# Substitutions in a nanobody against a carboxymuconolactone decarboxylase-like protein

The target is a carboxymuconolactone decarboxylase-like domain-containing protein from Agaricomycetes.

Target sequence: MSEQRPNERAHKELYDAGMVMRRKVMGDAYVDNQLKQGASDFMRPMQELATGAAWGTIWTRPGLELKQRSLIVIALLASQGKEAELKGHIRGAVNNGASEVEIRETLLHVASYCGAPSGMWSFRVADEAIRKLKEEGLLPA

Starting nanobody, numbered sequentially along the chain: QVQLVESGGGLVQAGGSLRLSCAASGFTIESFNGAWYRQAPGKEREWVAAIGPSGDITKYADSVKGRFTISRDNAKNTVYLQMNSLKPEDTAVYYCYVARDKKYWGQGTQVTVSA

Structure prediction before any mutation:
């Protein structure tokens, strides 16, 4: 734990705001599990960056609904092949009210603009995540 | 013995309210997702509402948004469905469902909404 970087109070303020938003989008249980998995000294700066920067400065902005932001993130993660993050953000999108159809249509755009192999891969990942969410009772069967 | 017991169903006039309860015994629901489903005569069971383990995430079918509220009290090991502005088309057997690795269904409680 390095405590001597510049602007430490500002970083804390962003982190605290980001954590509120992160929990609102991803859910307390999911966030608690992610914090537990990323508890090592090595992981801590990355966890702080993700929470303070993206969650604290971008997700907190007006101008897009949280569902719209989740669908954008799903498209970006799918196009870059980020499996663990894609699974997590599909859950977040569902938490924010995205339907299975809206997620499917988002990934069809990925397939069209980023190539069929990326599209097929992202569909397989999403299909599994959606099946799990249905089994959990968070989406209609 | 593990079980879910629904209560609070009955007959109510259109525009009325009912509160369904789903009490769990034999296990603790704190780490489970909660949900309500319903099945009208001759129709398939349909998803109504869902709630995350801490109650921070709630979701609703379009047909009930704004009228129904799902909630939970983990200290009482219970999930609730507050049903307001009831319509005859809400008539169904309502089932409680909780899920994690294991999945449990209640036996159902009848809700009948008369004109």
């Amino acid at each position: 734990m390095s405590e001597q970087r510049p602007n430490e109070r500002a970083h804390k303020e962003l982190y605290d705001a980001g954590m509120v938003m992160r929990r609102k989008v991803m859910g307390d249980a999911y966030v608690d599990n992610q914090l537990k998995q990323g508890a090592s000294d090595f992981m801590r700066p990355m966890q702080e960056l993700a929470t303070g920067a993206a969650w604290g400065t971008i997700w907190t902005r007006p101008g897009l609904e949280l569902k719209q932001r989740s669908l954008i993130v799903i498209a970006l993660l799918a196009s870059q092949g980020k499996e663990a993050e894609l699974k997590g953000h599909i859950r977040g999108a569902v938490n924010n009210g995205a339907s299975e159809v809206e997620i499917r249509e988002t990934l069809l755009h990925v397939a069209s603009y980023c190539g069929a192999p990326s599209g097929m891969w992202s569909f397989r990942v999403a299909d599994e995540a959606i099946r799990k969410l249905k089994e959990e009772g968070l989406l209609p069967a | 013995q593990v079980q879910l017991v629904e209560s609070g169903g009955g007959l109510v006039q259109a525009g009325g309210s009912l509160r369904l309860s789903c009490a769990a015994s034999g296990f603790t629901i704190e780490s489970f997702n909660g949900a309500w489903y319903r099945q009208a005569p001759g129709k398939e069971r349909e998803w109504v509402a869902a709630i995350g383990p801490s109650g921070d995430i709630t979701k609703y079918a379009d047909s009930v948004k704004g009228r129904f509220t799902i909630s939970r009290d983990n200290a009482k090991n219970t999930v609730y469905l507050q049903m307001n502005s009831l319509k005859p088309e809400d008539t169904a057997v309502y089932y409680c469902y909780v899920a994690r690795d294991k999945k449990y269904w209640g036996q159902g409680t009848q809700v009948t909404v008369s004109a």

All structures and binding outcomes here are a model's predictions, and none has been measured in an assay.

1. What happens when the binder's CDR2 loop takes Ser54→Gly? Prediction: the variant ranks about level with the starting design, which remains the parent sequence. Serine hydrogen-bonds to target Asp28, whereas glycine makes no lasting contact, so that bond appears to be worth little.

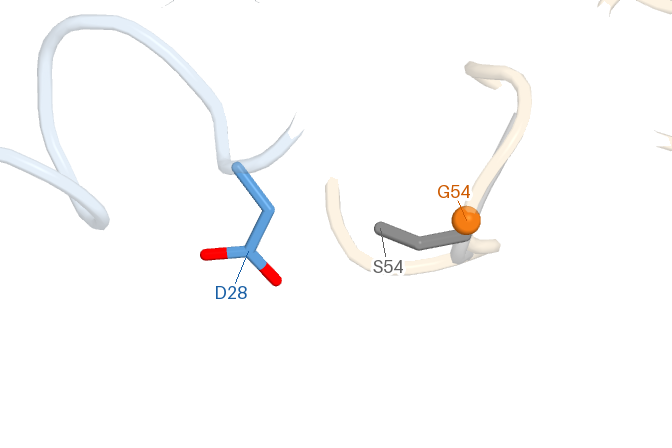
Ser54→Gly near target Asp28, with the old side chain in gray, the new in orange and target residues in blue. Only one of the repeated predictions is pictured each time, with dashes for its possible hydrogen bonds; the text follows the consensus of the predictions, so the two can differ.

2. How does the binder fare with Ala35→Val in CDR1 and Lys102→Glu in CDR3? Prediction: it ranks higher, and both substitutions enter the parent sequence. Alanine only grazes target Gly137, while the larger valine rests against it. Position 102 has no stable contact in either form. Binder Asn33 now bonds to the backbone of target Glu136 instead of its side chain, and binder Ala50 eases off target Leu138. Valine's closer fit may explain the gain, but the two substitutions are not tested apart.

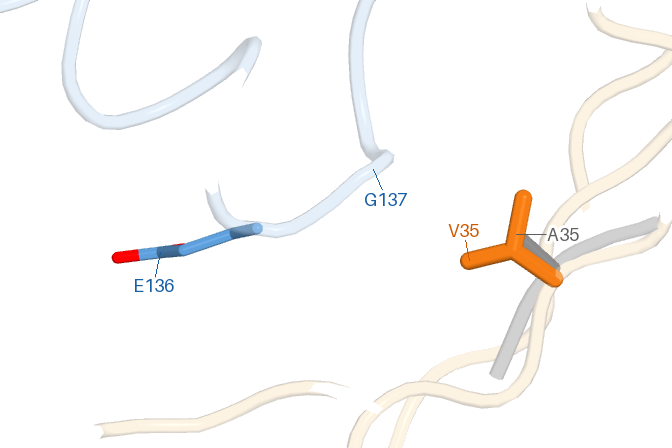
Ala35→Val beside target Glu136 and Gly137.

3. What follows from Lys59→Tyr in CDR2 together with Tyr97→Lys in CDR3? Prediction: the variant is far less likely to bind, by the model. In the parent sequence, Lys59 bonds to the backbone of target Val94 and lies against target Val94 and Leu138, while Tyr97 bonds to the backbone of target Glu135. With both sites altered, the model cannot place the binder reliably, and either change could be responsible.

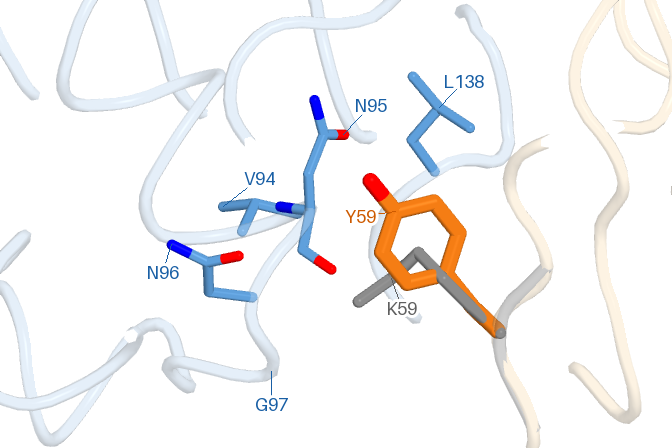
Lys59→Tyr, overlaid on the parent's pose, with target Val94 and Leu138.

4. Suppose an amide and an acid trade places, through Asn33→Asp in CDR1 and Asp56→Asn in CDR2? Prediction: the pair is computed to be strongly unfavorable. Asn33 bonds to the backbone of target Glu136 and touches target Leu138; Asp56 bonds to the backbone of target Asp28 despite their like charges. No dependable pose emerges. A new acid near target Glu136 may cost more than relieving the repulsion at position 56 saves.

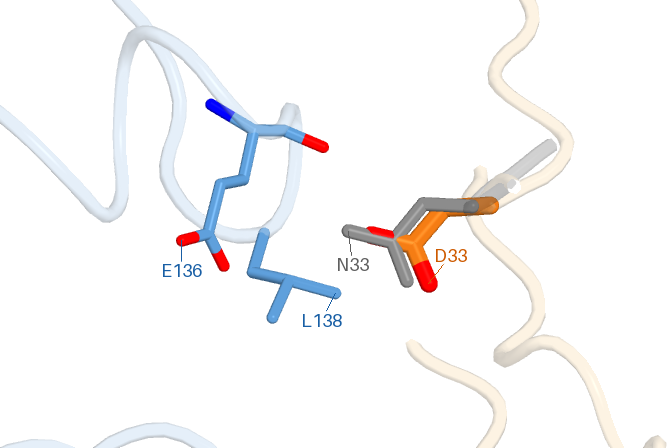
Asn33→Asp, superimposed on the parent's pose, with target Glu136 and Leu138.

5. What do two rings do, Asn33→Tyr in CDR1 and Ile57→His in CDR2? Prediction: the variant ranks far lower. Ile57 normally sits against target Gly27 and Asn95, and Asn33 lies close to the target backbone. Rings may fit these spaces poorly, though the variant's placement is too uncertain to show a clash.

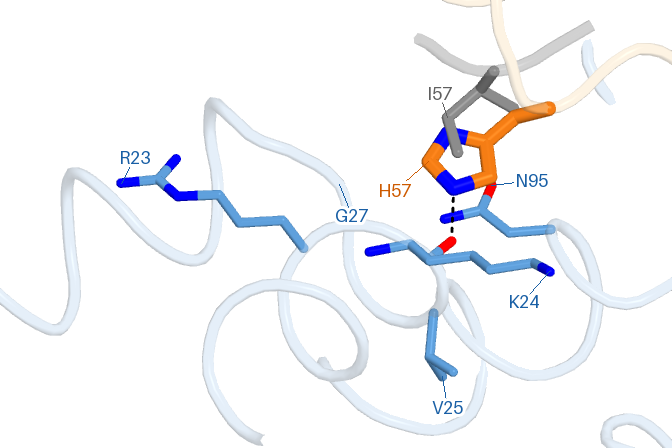
Ile57→His near target Gly27 and Asn95.

6. And Lys59→Ser on its own? Prediction: binding becomes much less likely, by the model. No trustworthy pose remains, and here a single substitution accounts for it. Serine is probably too short to reach target Val94 and Leu138 as lysine's long chain does.

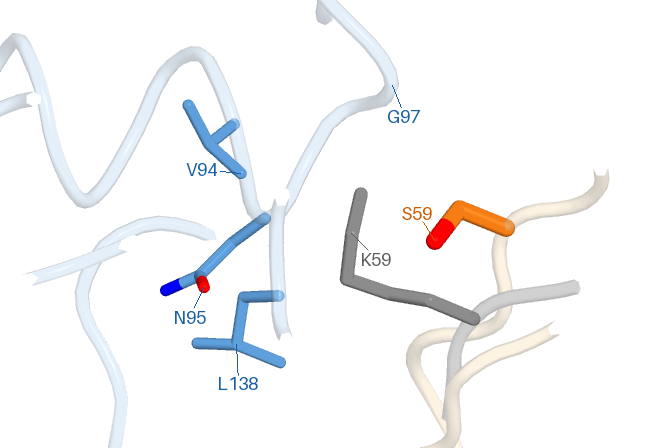
Lys59→Ser with target Val94 and Leu138.

7. What difference does one extra methylene make, in Asn33→Gln? Prediction: it is computed to be highly unfavorable. Glutamine keeps the amide, yet the model no longer settles on a complex. This suggests that the bond to the backbone of target Glu136 and the fit against target Leu138 depend on asparagine's exact reach.

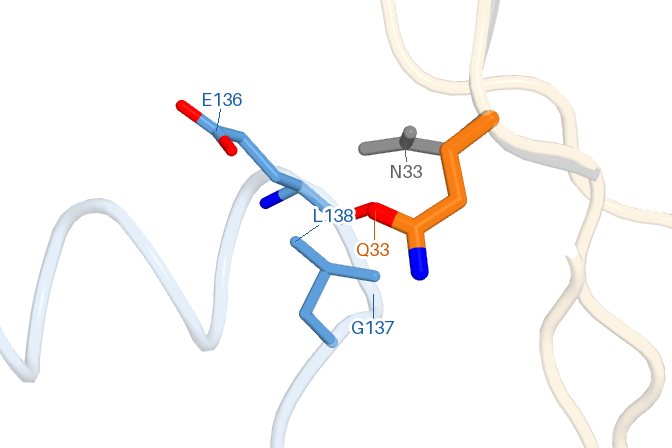
Asn33→Gln, laid onto the parent's pose, beside target Glu136, Gly137 and Leu138.

8. How does CDR1 respond to Val35→Asn? Prediction: the variant falls far below the parent sequence in rank. Valine offers target Gly137 a nonpolar surface, whereas asparagine is similar in size but polar, and yields no reliable pose. Burying an amide without hydrogen-bond partners is a plausible cost.

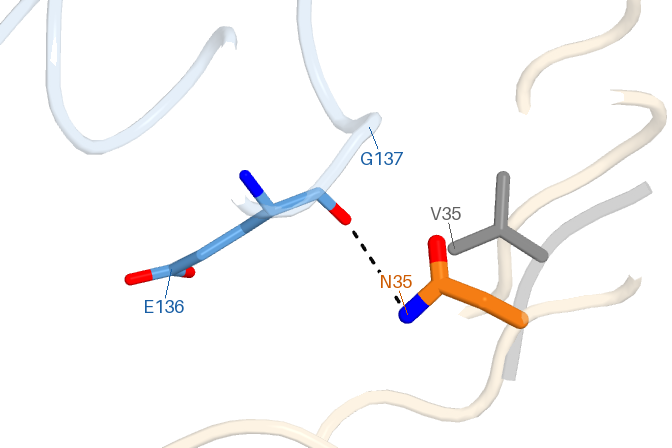
Val35→Asn next to target Glu136 and Gly137.

9. Where do Ser54→Asp and Lys59→Arg, both in CDR2, leave the binder? Prediction: its rank is essentially unchanged, and the parent sequence stays. Arg59 bonds to the backbones of target Val94, Ala98 and Leu138. Asp54 bonds to the backbone of target Asp28 but brings like charges together, and binder Asp56 loses its hold on that residue. Gains and losses may cancel, so added hydrogen bonds need not raise the rank.

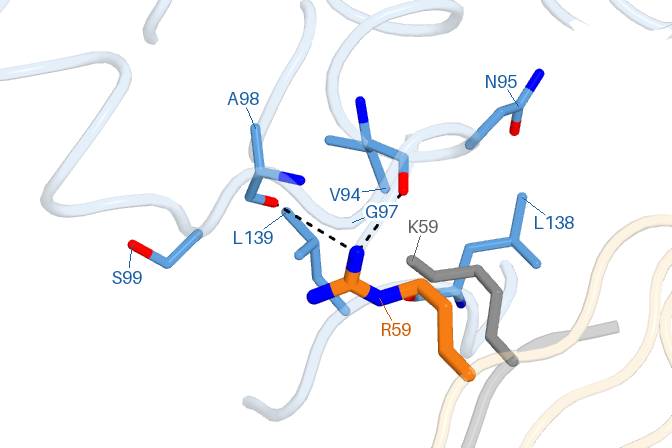
Lys59→Arg among target Val94, Gly97, Ala98 and Leu138.

10. What about Lys59→Asn? Prediction: this variant ranks lower. Asparagine preserves the bond to the backbone of target Val94 but gives up the packing against target Val94 and Leu138. Binder Ala50 gains contact with that leucine, evidently without making up the difference. The inference is that lysine's hydrocarbon stem matters in its own right.

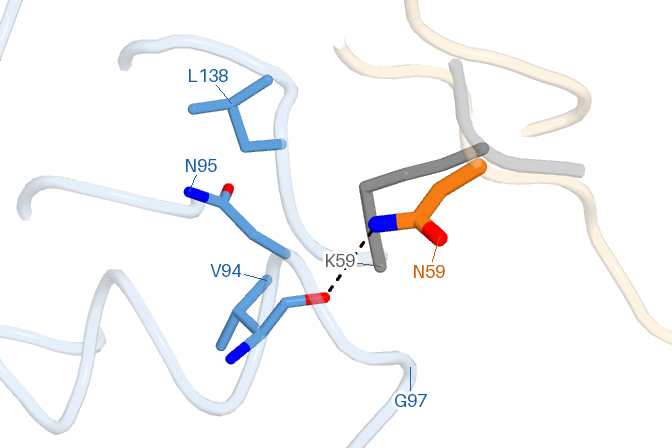
Lys59→Asn near target Val94 and Leu138.

11. What comes of Gly52→His and Ser54→Arg in CDR2? Prediction: the variant is far more likely to bind, by the model, and becomes the parent sequence. Where glycine has no persistent contact, His52 hydrogen-bonds to target Asn95. Arg54 exchanges serine's bond to target Asp28 for packing along target Asp28 and Ala29, plus a salt bridge to target Asp32. A long, positive side chain seems well matched to this acidic patch, although the gain belongs to the pair.

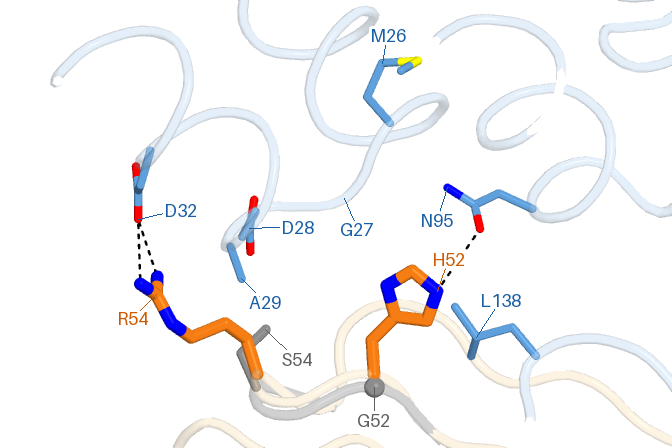
Gly52→His and Ser54→Arg with target Asp28, Ala29, Asp32 and Asn95.

12. How do two smaller side chains compare, Asn33→Ser and Ile57→Val? Prediction: together they rank much lower. The model finds no convincing placement. Serine may fall short of the backbone of target Glu136, and valine may lose isoleucine's contact with target Asn95, but their shares cannot be separated.

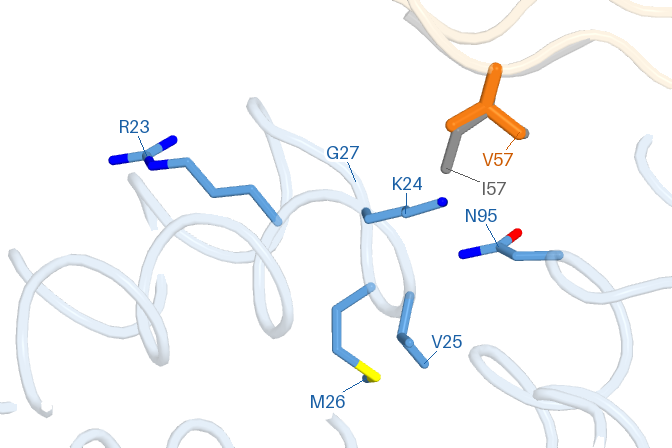
Ile57→Val, overlaid on the parent's pose, near target Gly27 and Asn95.

13. What if CDR2 receives Ala50→Glu and Ile57→Glu? Prediction: the combination is computed to be very unfavorable. Ala50 just brushes target Gly137 and Leu138, and Ile57 leans on target Asn95. The variant has no well-defined pose, perhaps because it puts charges where nonpolar groups sit, facing a surface already rich in acids.

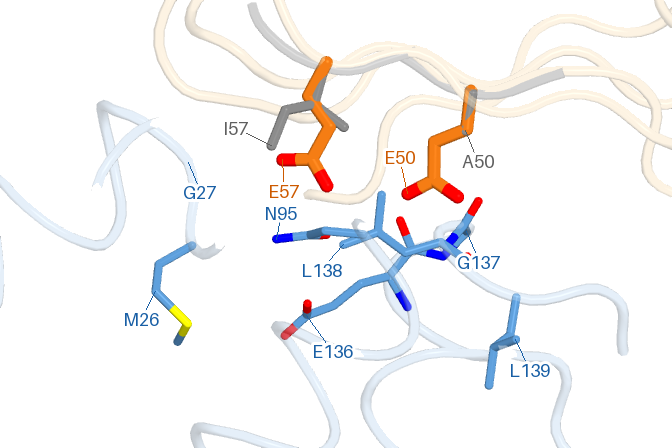
Ala50→Glu and Ile57→Glu, set onto the parent's pose, with target Asn95, Gly137 and Leu138.

14. What is the effect of Ala50→Tyr in CDR2 with Ala99→Val in CDR3? Prediction: the rank drops steeply. Tyr50 makes fuller contact with target Gly137 and Leu138, and Val99 touches target Glu136 as alanine does. However, binder Pro53 leaves target Ala29, and binder Tyr97 loses its bond to the backbone of target Glu135. The added bulk may be levering other parts of the interface apart.

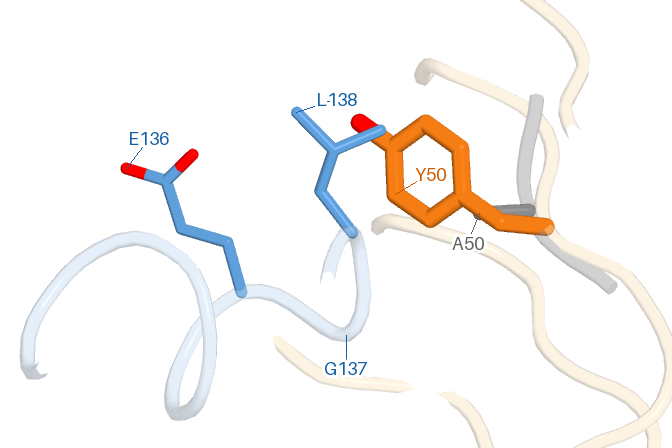
Ala50→Tyr beside target Glu136, Gly137 and Leu138.

15. What does His52→Ser do alone? Prediction: it makes binding less likely, by the model. The hydrogen bond to target Asn95 disappears, and the shorter serine finds no steady partner. Since Arg54 is still present, this supports a contribution from histidine itself in variant 11.

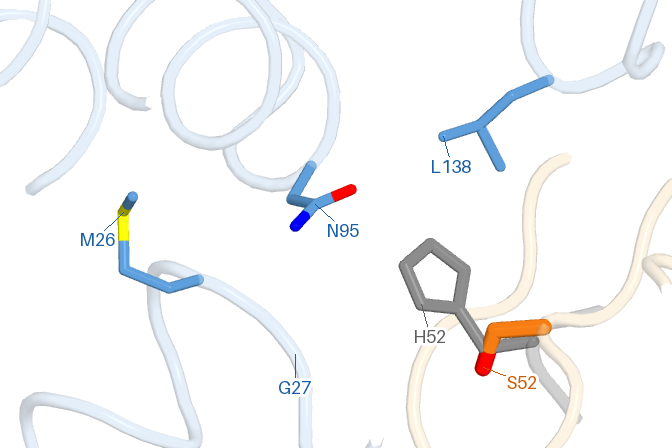
His52→Ser near target Met26, Gly27 and Asn95.

16. How does Lys59→Met compare with the parent sequence? Prediction: the substitution is computed to be favorable and is carried forward. Methionine gives up lysine's bond to the backbone of target Val94 but lies against both target Val94 and Leu138. Binder Ile57 regains target Gly27, while binder Pro53 loses target Ala29. Read alongside the serine, asparagine and arginine variants, this suggests that a long, flexible chain matters more here than charge or hydrogen bonding.

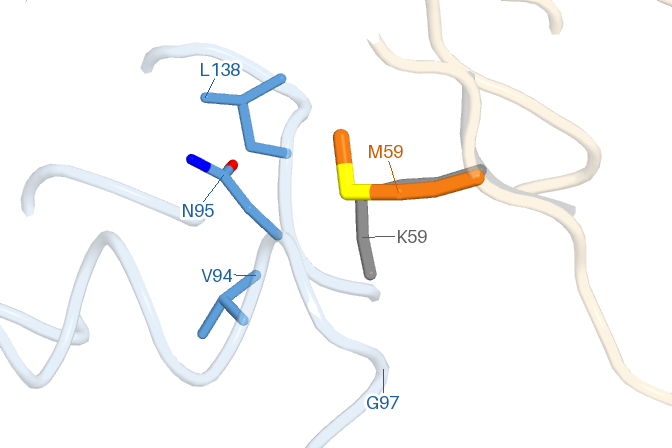
Lys59→Met with target Val94 and Leu138.

17. What results from Asn33→His with Ile57→Phe? Prediction: the variant ranks far lower and is set aside. No credible pose replaces the contacts of Asn33 with target Glu136 and Leu138, or of Ile57 with target Gly27 and Asn95. As in variant 5, a ring may be too bulky at one or both positions.

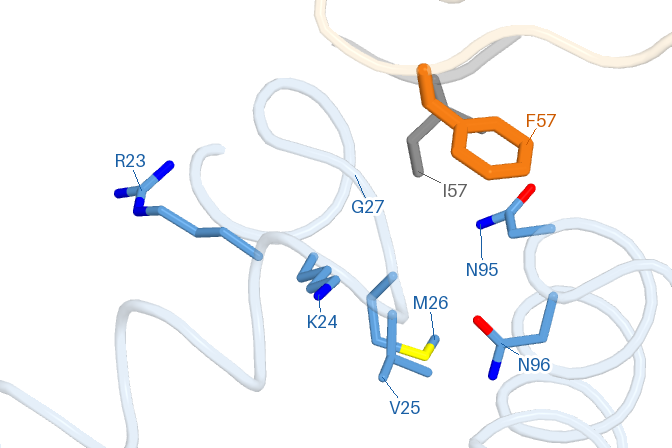
Ile57→Phe, superimposed on the parent's pose, near target Gly27 and Asn95.

The best design is variant 16, which carries Ala35→Val, Gly52→His, Ser54→Arg, Lys59→Met and Lys102→Glu. It ranks far higher than the starting design, and its interface is predicted with confidence.

Final sequence: QVQLVESGGGLVQAGGSLRLSCAASGFTIESFNGVWYRQAPGKEREWVAAIHPRGDITMYADSVKGRFTISRDNAKNTVYLQMNSLKPEDTAVYYCYVARDEKYWGQGTQVTVSA

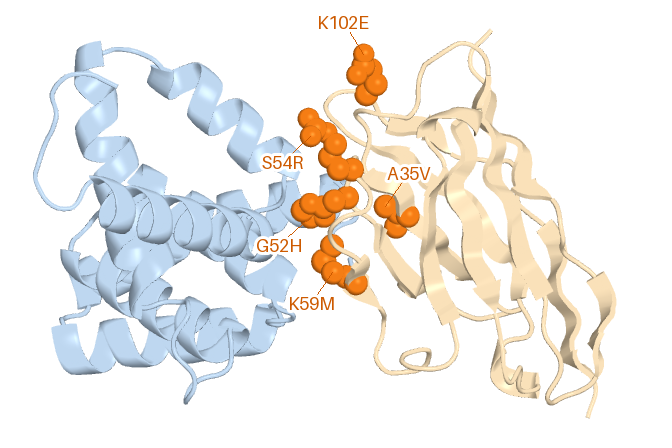
The final complex, with the target in pale blue, the binder in pale orange and side chains that differ from the start as orange spheres.

What, then, does this target want from a binder? In CDR2, the predictions favor histidine at 52 to bond with target Asn95, accompanied by arginine at 54 to reach target Asp32, and a long, flexible, nonpolar side chain at 59 against target Val94 and Leu138. In CDR1, they favor asparagine at 33 for the backbone of target Glu136, and a compact nonpolar residue at 35 against target Gly137. Binder Trp47, Asp56 and Tyr97 supply further bonds to the target backbone. Ile57 is worth keeping, though it is only ever replaced alongside another residue, and the role of binder Glu102 is unexplained by contacts.

The predictions disfavor short polar residues at 59, serine at 52, asparagine at 35 and even a slightly longer amide at 33. With less certainty about the individual culprit, they also disfavor the combinations that put acids at 33, 50 or 57, rings or smaller residues at 33 and 57, or extra bulk at 50 and 99.